The binder in this lesson covers a largely helical patch on a type II toxin-antitoxin system RelE/ParE family toxin from Hydrogenovibrio. Leucine, phenylalanine and methionine side chains form the middle of the patch, with charged and polar residues around them. The binder is a nanobody, and residues are numbered sequentially along each chain, not by an antibody scheme. Every structure and outcome here is computed; none is measured.

Target sequence: MLINYSDRAVQDLEKIFAYIARDQKSHAKTFLNNLKNKIELLALFPDMGVECRRKQIPIDGRLLIYEDYLIFYRARGGNILILRVLHASVNIRAWSSIT

Starting nanobody: EVQLVESGGGLVQAGDSLRLSCTASGRTSGTLVFAWFRQAPGKEREFVSVIDLSKDITDYADSVRGRFSISADSAKNTVYLQMNSLKPEDTAVYYCAVRVVRRGGGSLRRARGAHWGQGTQVTVSS

Structure prediction before any mutation:
């Protein structure tokens, strides 16, 4: 089982951490720890997320919701690639920035 | 080797409740992560709920969130799925699955392939 993050996913997480930490640094640490645990569950059961095409989202992959965030990922052969982690308010129809 | 026995399915009316159970038996050398999936006729199998006993973490598919509740009795190696406010669209064969996660250093834990139960039918009539 391997979990990999795209360069953009890493940048997404850094921005989320910085955003939450402006008010409460301990809350940002808790959020990332909980998100990490959720992603580890996803690696155990890759079908937890819904295929993006079933949500009319033009991304080749799956989507898992965590709080107000969307985790976009692909699963193949027991390996997970985290594509993006975006706030639910982001306009994903500008998807060229997601890949 | 882990074996799973599901029970609790049946025929009920919309708005009713059911409680499914899944008991794991056999030898394990790690911690257990249980999931429920379901498959309606002519549809792909879909995720319902998951519980990680070691981290006290649960999750649910959006379609069941707020209506279904997953819990565990570690003394009995049993997980439960409490299904409230059932709808006809909940009609499916419900499968329990488990993965054994071996203890290891750091955040990288080795996991064996999932073990699946044979399924229990839930039918919700209007």
């Amino acid at each position: 089982m391997l979990i990999n993050y795209s360069d953009r996913a890493v940048q997404d997480l850094e921005k989320i951490f910085a955003y939450i930490a402006r008010d409460q640094k301990s809350h940002a640490k808790t959020f990332l720890n909980n998100l990490k645990n959720k992603i580890e569950l996803l690696a155990l059961f890759p079908d937890m997320g819904v295929e993006c095409r079933r949500k009319q989202i033009p991304i080749d992959g799956r989507l898992l919701i965590y709080e107000d965030y969307l985790i976009f990922y692909r699963a193949r052969g027991g390996n997970i690639l985290i594509l993006r982690v975006l706030h639910a308010s982001v306009n994903i129809r500008a998807w060229s920035s997601i890949t | 080797e882990v074996q799973l026995v599901e029970s609790g399915g049946g025929l009920v009316q919309a708005g009713d409740s059911l409680r499914l159970s899944c008991t794991a038996s056999g030898r394990t050398s790690g911690t257990l992560v249980f999931a429920w999936f379901r498959q309606a006729p002519g549809k792909e199998r879909e995720f319902v709920s998951v519980i990680d006993l070691s981290k006290d973490i649960t999750d649910y598919a959006d379609s069941v969130r707020g209506r279904f509740s997953i819990s565990a009795d570690s003394a009995k190696n049993t997980v439960y799925l409490q299904m409230n406010s059932l709808k006809p669209e909940d009609t499916a064969v419900y499968y329990c699955a488990v993965r054994v996660v071996r203890r290891g250093g750091g955040s990288l834990r080795r996991a064996r392939g999932a073990h699946w139960g044979q399924g229990t039918q839930v039918t919700v009539s209007s």

At the outset, the binder's Val33, Ala35, Val50 and Arg99 gather around target Phe45, while its Lys55 and Asp59 form salt bridges with target Glu40 and Lys38, respectively. Each candidate makes one or more swaps in the template, the best design so far.

## Neighbours in CDR2

Q: What does K55R+T58P do to the starting nanobody?

A: Predicted binding is stronger, and this candidate becomes the template. Like the lysine, Arg55 hydrogen-bonds to target Asn37 and pairs with target Glu40, though it lies near the target's positive Lys36. Pro58 gives up a backbone hydrogen bond to target Lys38, while binder Arg103 gains a salt bridge to Glu40. Neither swap can be credited alone.

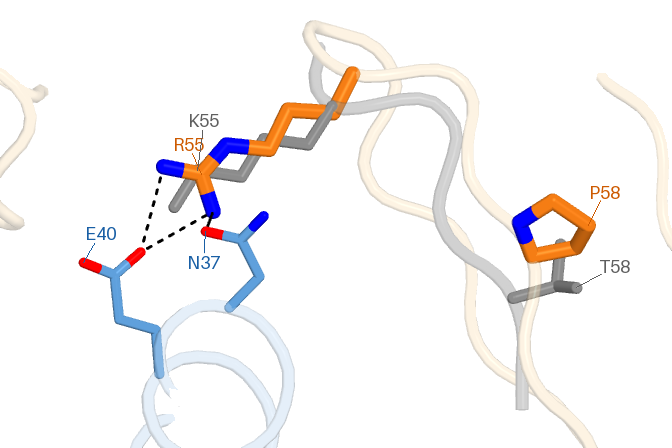
K55R+T58P beside target Asn37 and Glu40, with old side chains gray, new ones orange and target residues blue. Here and below, any dashes link polar atoms that lie close in one sampled model; some don't hold up in repeat predictions, and the text doesn't count them.

## One positive charge for another

Q: How does R103K, in CDR3, fare?

A: It is a poorer predicted binder. Arg103 forms a salt bridge with target Glu40, whereas lysine finds no lasting partner. Equal charge does not guarantee equal contacts, although this does not prove that the position needs a salt bridge.

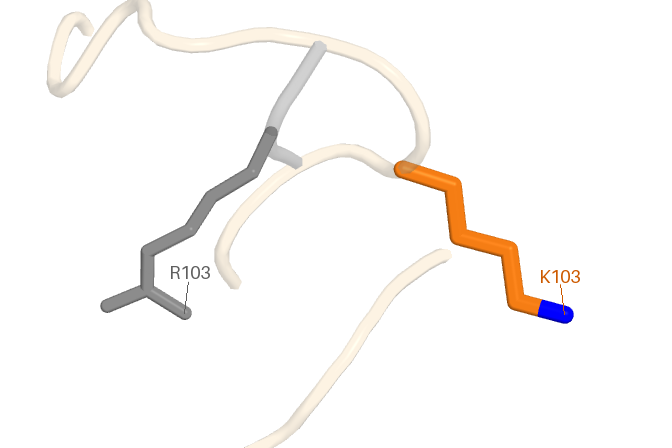
R103K, with the old binder laid onto the new pose and no target residue near enough to draw.

## A hydrophobic pair in CDR3

Q: What do you expect from V98F+R99M?

A: Predicted binding is much weaker. Arg99 hydrogen-bonds to the backbone of target Leu44 and rests against both Leu44 and Phe45; methionine keeps only the Leu44 packing. Phe98 also loses valine's faint contact with Phe45. The missing hydrogen bond is a plausible cause, but either swap could contribute.

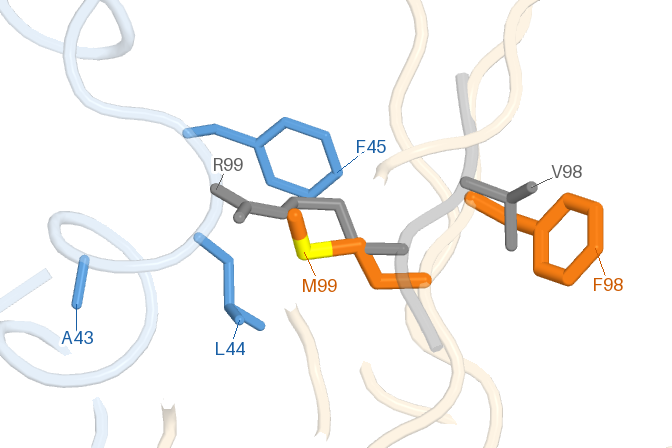
V98F+R99M with target Ala43, Leu44 and Phe45.

## Methionine and histidine

Q: Suppose the template receives V33M+R103H. What follows?

A: This is expected to be a far weaker binder. In the template, Val33 of CDR1 sits against target Leu44 and Phe45, and Arg103 pairs with target Glu40. The candidate has no reliable modelled pose, so crowding by the longer methionine is only a guess.

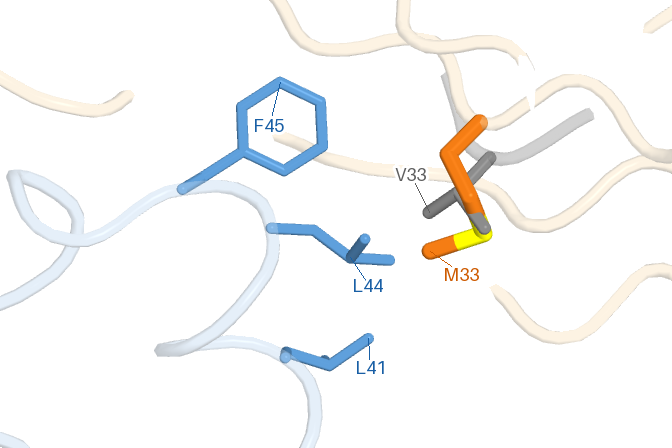
V33M with target Leu41, Leu44 and Phe45.

## Around the target's phenylalanine

Q: Does A35F+V50F+A97L help or hurt?

A: It is expected to hurt badly. The binder's Ala35, Val50 and Ala97, one from each CDR, all meet target Phe45, and Val50 also reaches target Leu41. With all three enlarged, the binder cannot be placed with confidence. Small side chains probably leave the room that the target's ring needs.

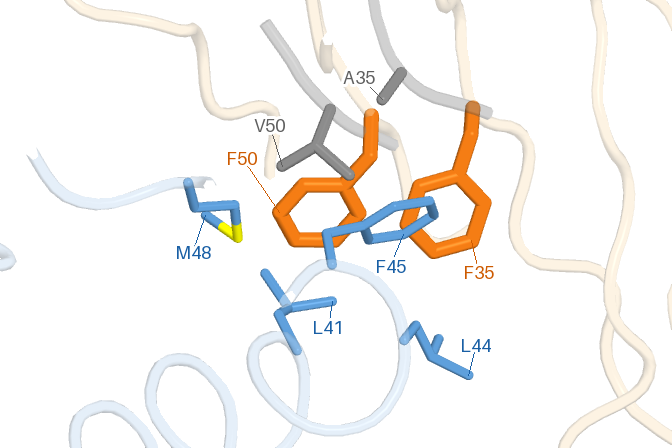
A35F+V50F with target Leu41, Leu44, Phe45 and Met48.

## Prolines and an arginine

Q: What happens to predicted binding with G106P+S107R+A114P in CDR3?

A: It is essentially unchanged, and the template stays. Arg107 turns serine's glancing contact with target Glu40 into a salt bridge, but binder Arg103 loses its own bridge to that residue. Pro106 drops a backbone hydrogen bond to target Lys36, and position 114 still just brushes target Phe45. With further contacts appearing elsewhere, gains and losses seem to cancel.

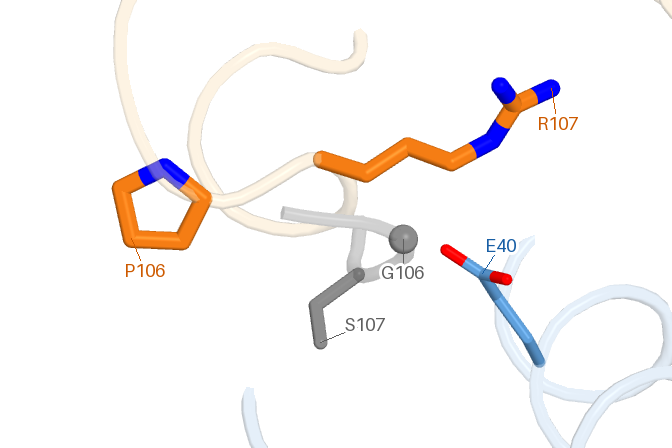
G106P+S107R near target Glu40, with the old binder laid onto the new pose.

## Two arginines shortened

Q: How does R55N+R99V compare with the template?

A: The pair is predicted to weaken binding. Asn55 holds neither Asn37 nor Glu40 of the target, presumably lacking the reach and charge. Val99 still lies against target Leu44 and Phase45 in the hydrophobic middle, but its side chain cannot donate a hydrogen bond. Either loss may matter.

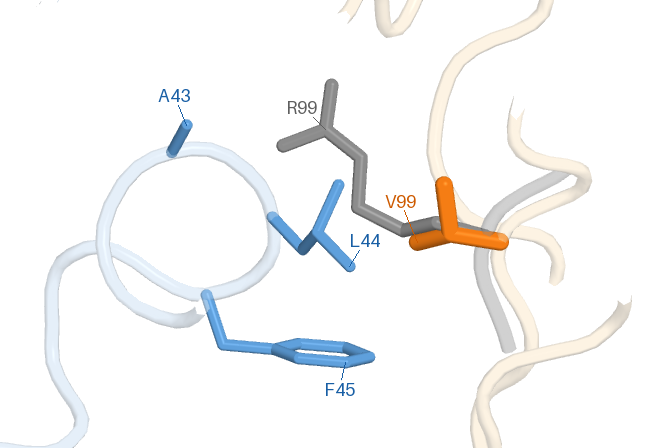
R99V with target Ala43, Leu44 and Phe45.

## Lysine and proline

Q: And R55K+R99P, at the same positions?

A: Predicted binding is far weaker. Lys55 keeps the salt bridge to target Glu40 but not the hydrogen bond to Asn37. Pro99 preserves the packing while losing the bond to the backbone of target Leu44. The binder's Val50, Ala97 and Val101 also shed hydrophobic contacts, which suggests a wider disturbance of the fit.

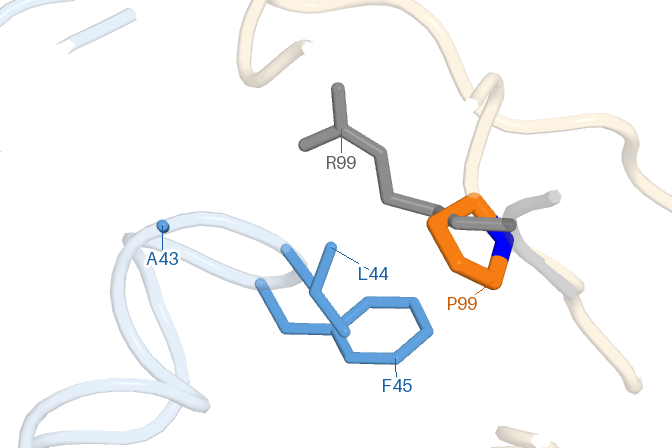
R99P with target Ala43, Leu44 and Phe45.

## Tryptophan in CDR2

Q: What does V50W do by itself?

A: It gives a much poorer predicted binder. Val50 nestles against target Leu41 and Phe45, and with tryptophan there no trustworthy pose emerges. Both residues are hydrophobic, so size is the likely problem.

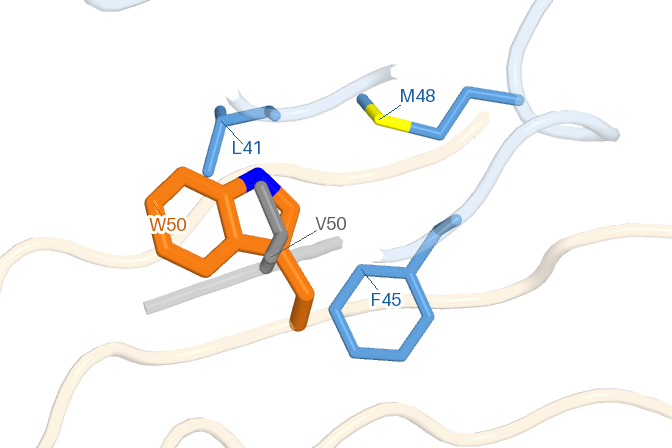
V50W with target Leu41, Phe45 and Met48.

## An acid in CDR1

Q: What is your guess for A35E?

A: The swap is expected to hurt. Ala35 touches target Phe45, whereas Glu35 forms a salt bridge with target Arg76 in a different pose. Burying a charge against an aromatic ring is generally costly, which may explain why the binder moves.

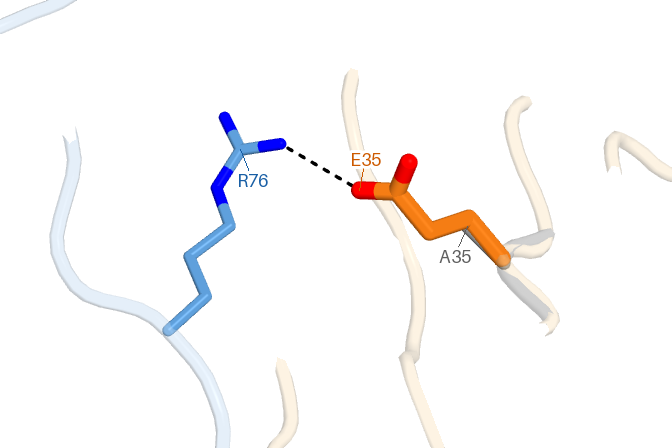
A35E and target Arg76, with the old binder laid onto the new pose.

## Tyrosine in CDR3

Q: Where does R103Y leave the design?

A: It is a better predicted binder and becomes the template. Tyr103 only grazes target Glu40, so the arginine's salt bridge is evidently dispensable. Binder Leu108 also loses its contact with target Met1. The contacts do not explain the gain.

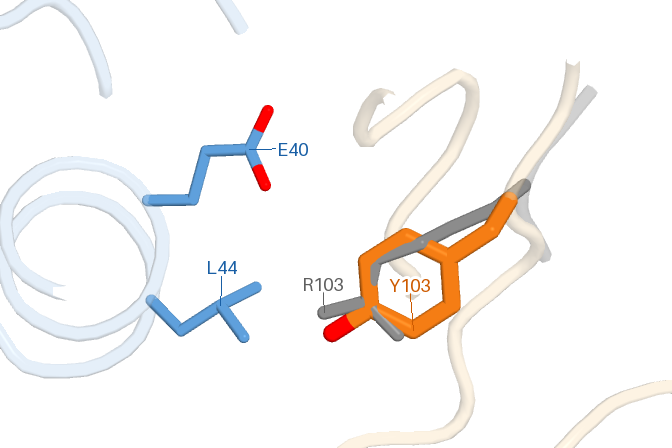
R103Y with target Glu40 and Leu44.

## One carbon fewer

Q: What is the effect of I57V in CDR2?

A: Predicted binding stays about level, so the template keeps Ile57. Neither side chain holds a steady contact with the target here, which fits the lack of effect.

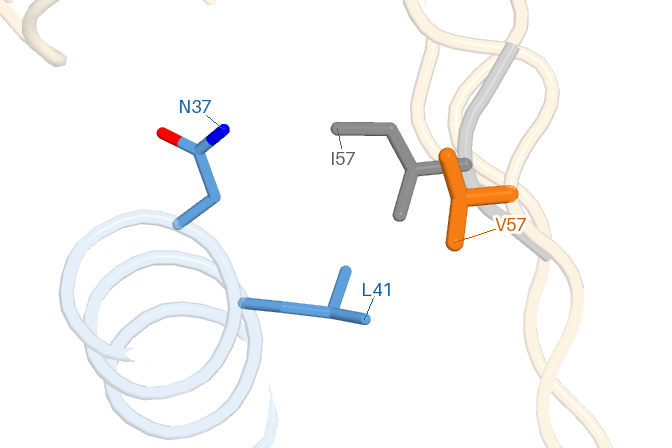
I57V with target Asn37 and Leu41.

## Three swaps along CDR3

Q: How about R99I+Y103R+S107G?

A: Together they are predicted to weaken binding greatly. Ile99 covers target Leu44 and Phe45 without the backbone hydrogen bond. The restored Arg103 finds no stable partner, and Gly107 only skims target Glu40. The binder's Gly106 and Leu108 also lose backbone hydrogen bonds to target Lys36 and Glu40. Contacts gained elsewhere apparently cannot compensate.

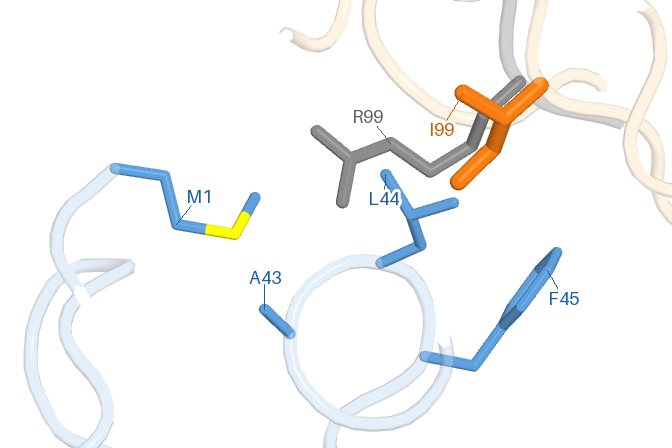
R99I with target Met1, Ala43, Leu44 and Phe45.

## Threonines and a histidine

Q: What comes of P58T+R99H+S107T?

A: This candidate is expected to be a stronger binder, and all three swaps enter the template. Thr58 recovers the original backbone hydrogen bond to target Lys38. His99, like arginine, bonds to the backbone of target Leu44 while lying against Leu44 and Phe45. Thr107 touches the target as lightly as serine does, and binder Val33 loses contact with Phe45. The recovered bond may help, but the swaps are not tested separately.

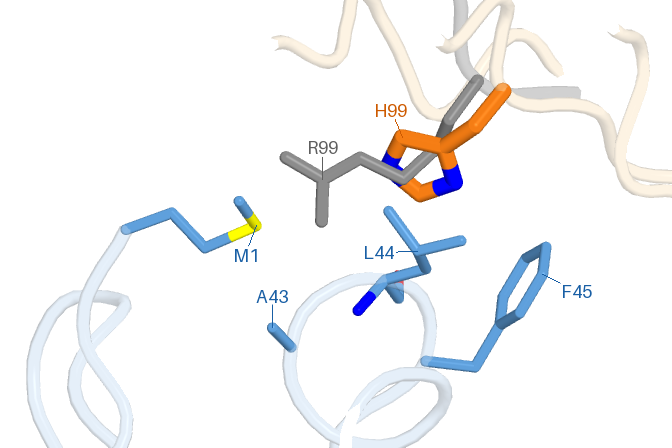
R99H with target Met1, Ala43, Leu44 and Phe45.

## Polar swaps in two loops

Q: Which way does T58Y+V98N+T107H go?

A: Predicted binding is weaker. His107 gains hydrogen bonds to target Lys36 and Glu40, but Tyr58 loses the backbone bond to target Lys38. Asn98, like valine, scarcely meets target Phe45. New hydrogen bonds at one site do not ensure a better whole.

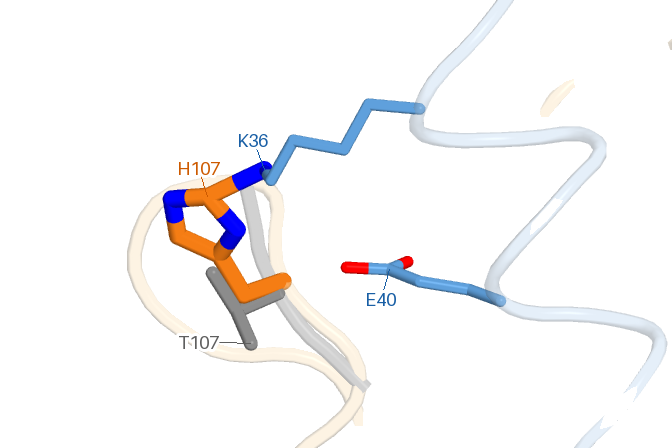
T107H with target Lys36 and Glu40.

## An aromatic trio

Q: What would you predict for V50W+I57F+H99F?

A: The combination is expected to hurt severely. In the template, Val50 meets target Leu41, Phe45 and Met48, Ile57 meets target Asn37, and His99 bonds to target Leu44. The candidate yields no dependable pose. Since V50W alone does the same in an earlier template, it may be sufficient here.

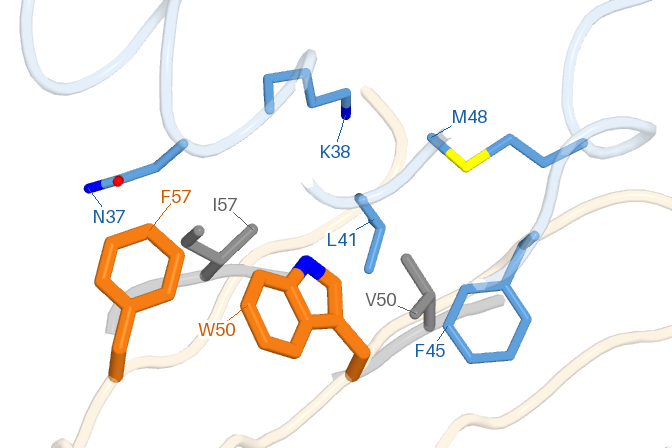
V50W+I57F with target Asn37, Lys38, Leu41, Phe45 and Met48.

## Isoleucine and aspartates

Q: How does the template respond to A35I+R55D+G106D?

A: The result is a far poorer predicted binder, with no convincing pose. Asp55 would face target Glu40 with a like charge where arginine makes a salt bridge. Ile35 might crowd target Phe45, and Asp106 might disturb glycine's backbone bond to target Lys36. All three explanations are inferences.

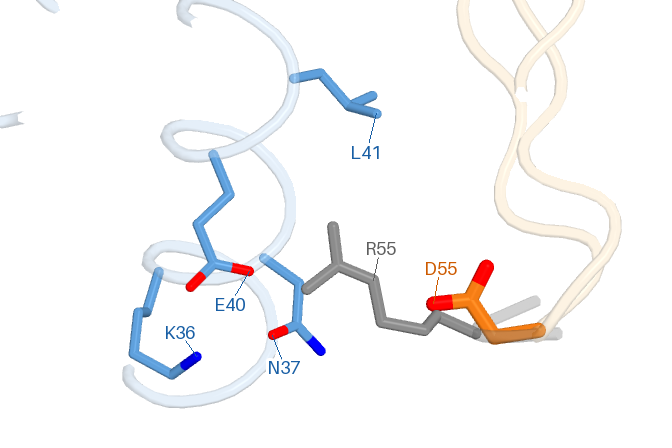
R55D near target Lys36, Asn37, Glu40 and Leu41, with the candidate laid onto the template's pose.

## Tyrosine in CDR2

Q: What does R55Y do alone?

A: Predicted binding is much weaker. Arg55 hydrogen-bonds to both the side chain and backbone of target Asn37 and pairs with target Glu40, whereas tyrosine merely brushes Asn37. Those polar contacts appear to outweigh any repulsion between the arginine and target Lys36.

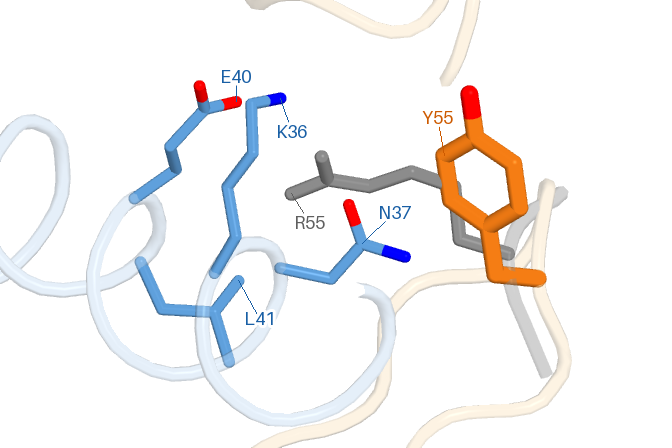
R55Y with target Lys36, Asn37, Glu40 and Leu41.

## What this target wants

The best design carries K55R+R99H+R103Y+S107T, with position 58 back at threonine. Its predicted binding is far stronger than that of the starting nanobody, and its interface is modelled with confidence.

Final nanobody: EVQLVESGGGLVQAGDSLRLSCTASGRTSGTLVFAWFRQAPGKEREFVSVIDLSRDITDYADSVRGRFSISADSAKNTVYLQMNSLKPEDTAVYYCAVHVVRYGGGTLRRARGAHWGQGTQVTVSS

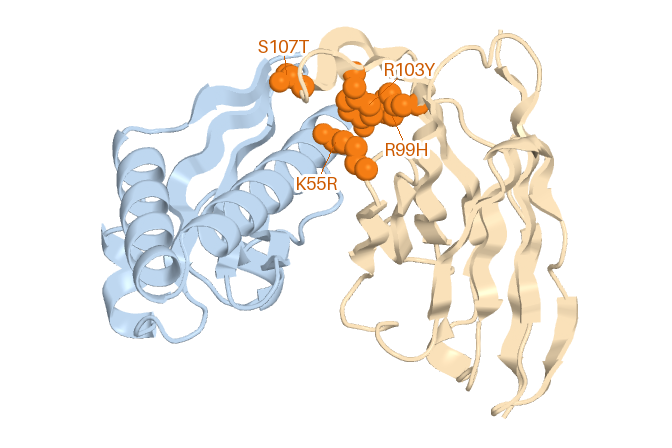
The final complex, with the target pale blue, the binder pale orange and side chains that differ from the start shown as orange spheres.

The predictions favor a close, uncrowded fit over the target's Leu41, Leu44, Phe45 and Met48. Small hydrophobic binder residues supply it: Val33, Ala35, Val50, Ala97 and Val101. Tryptophan at 50 and glutamate at 35 are each expected to hurt alone, and every combination that enlarges 33, 35, 50 or 97 fares poorly too.

At binder position 99, they favor a side chain that both packs and donates a hydrogen bond to the backbone of target Leu44, as histidine and arginine do. Every candidate with a nonpolar residue there is a poorer predicted binder, although each carries other swaps.

Along the polar edge, they favor a long, positive hydrogen-bond donor at binder position 55, with arginine reaching target Asn37 and Glu40. The best design also holds target Lys38 through Thr58 and Asp59, and makes backbone hydrogen bonds from Gly106 and Leu108 to target Lys36 and Glu40. Tyrosine is preferred at binder position 103, for reasons the contacts leave open.

The predictions argue against adding bulk or an acid around target Phe45, against removing the donors at binder positions 55 and 99, and against assuming that a new salt bridge makes a better design.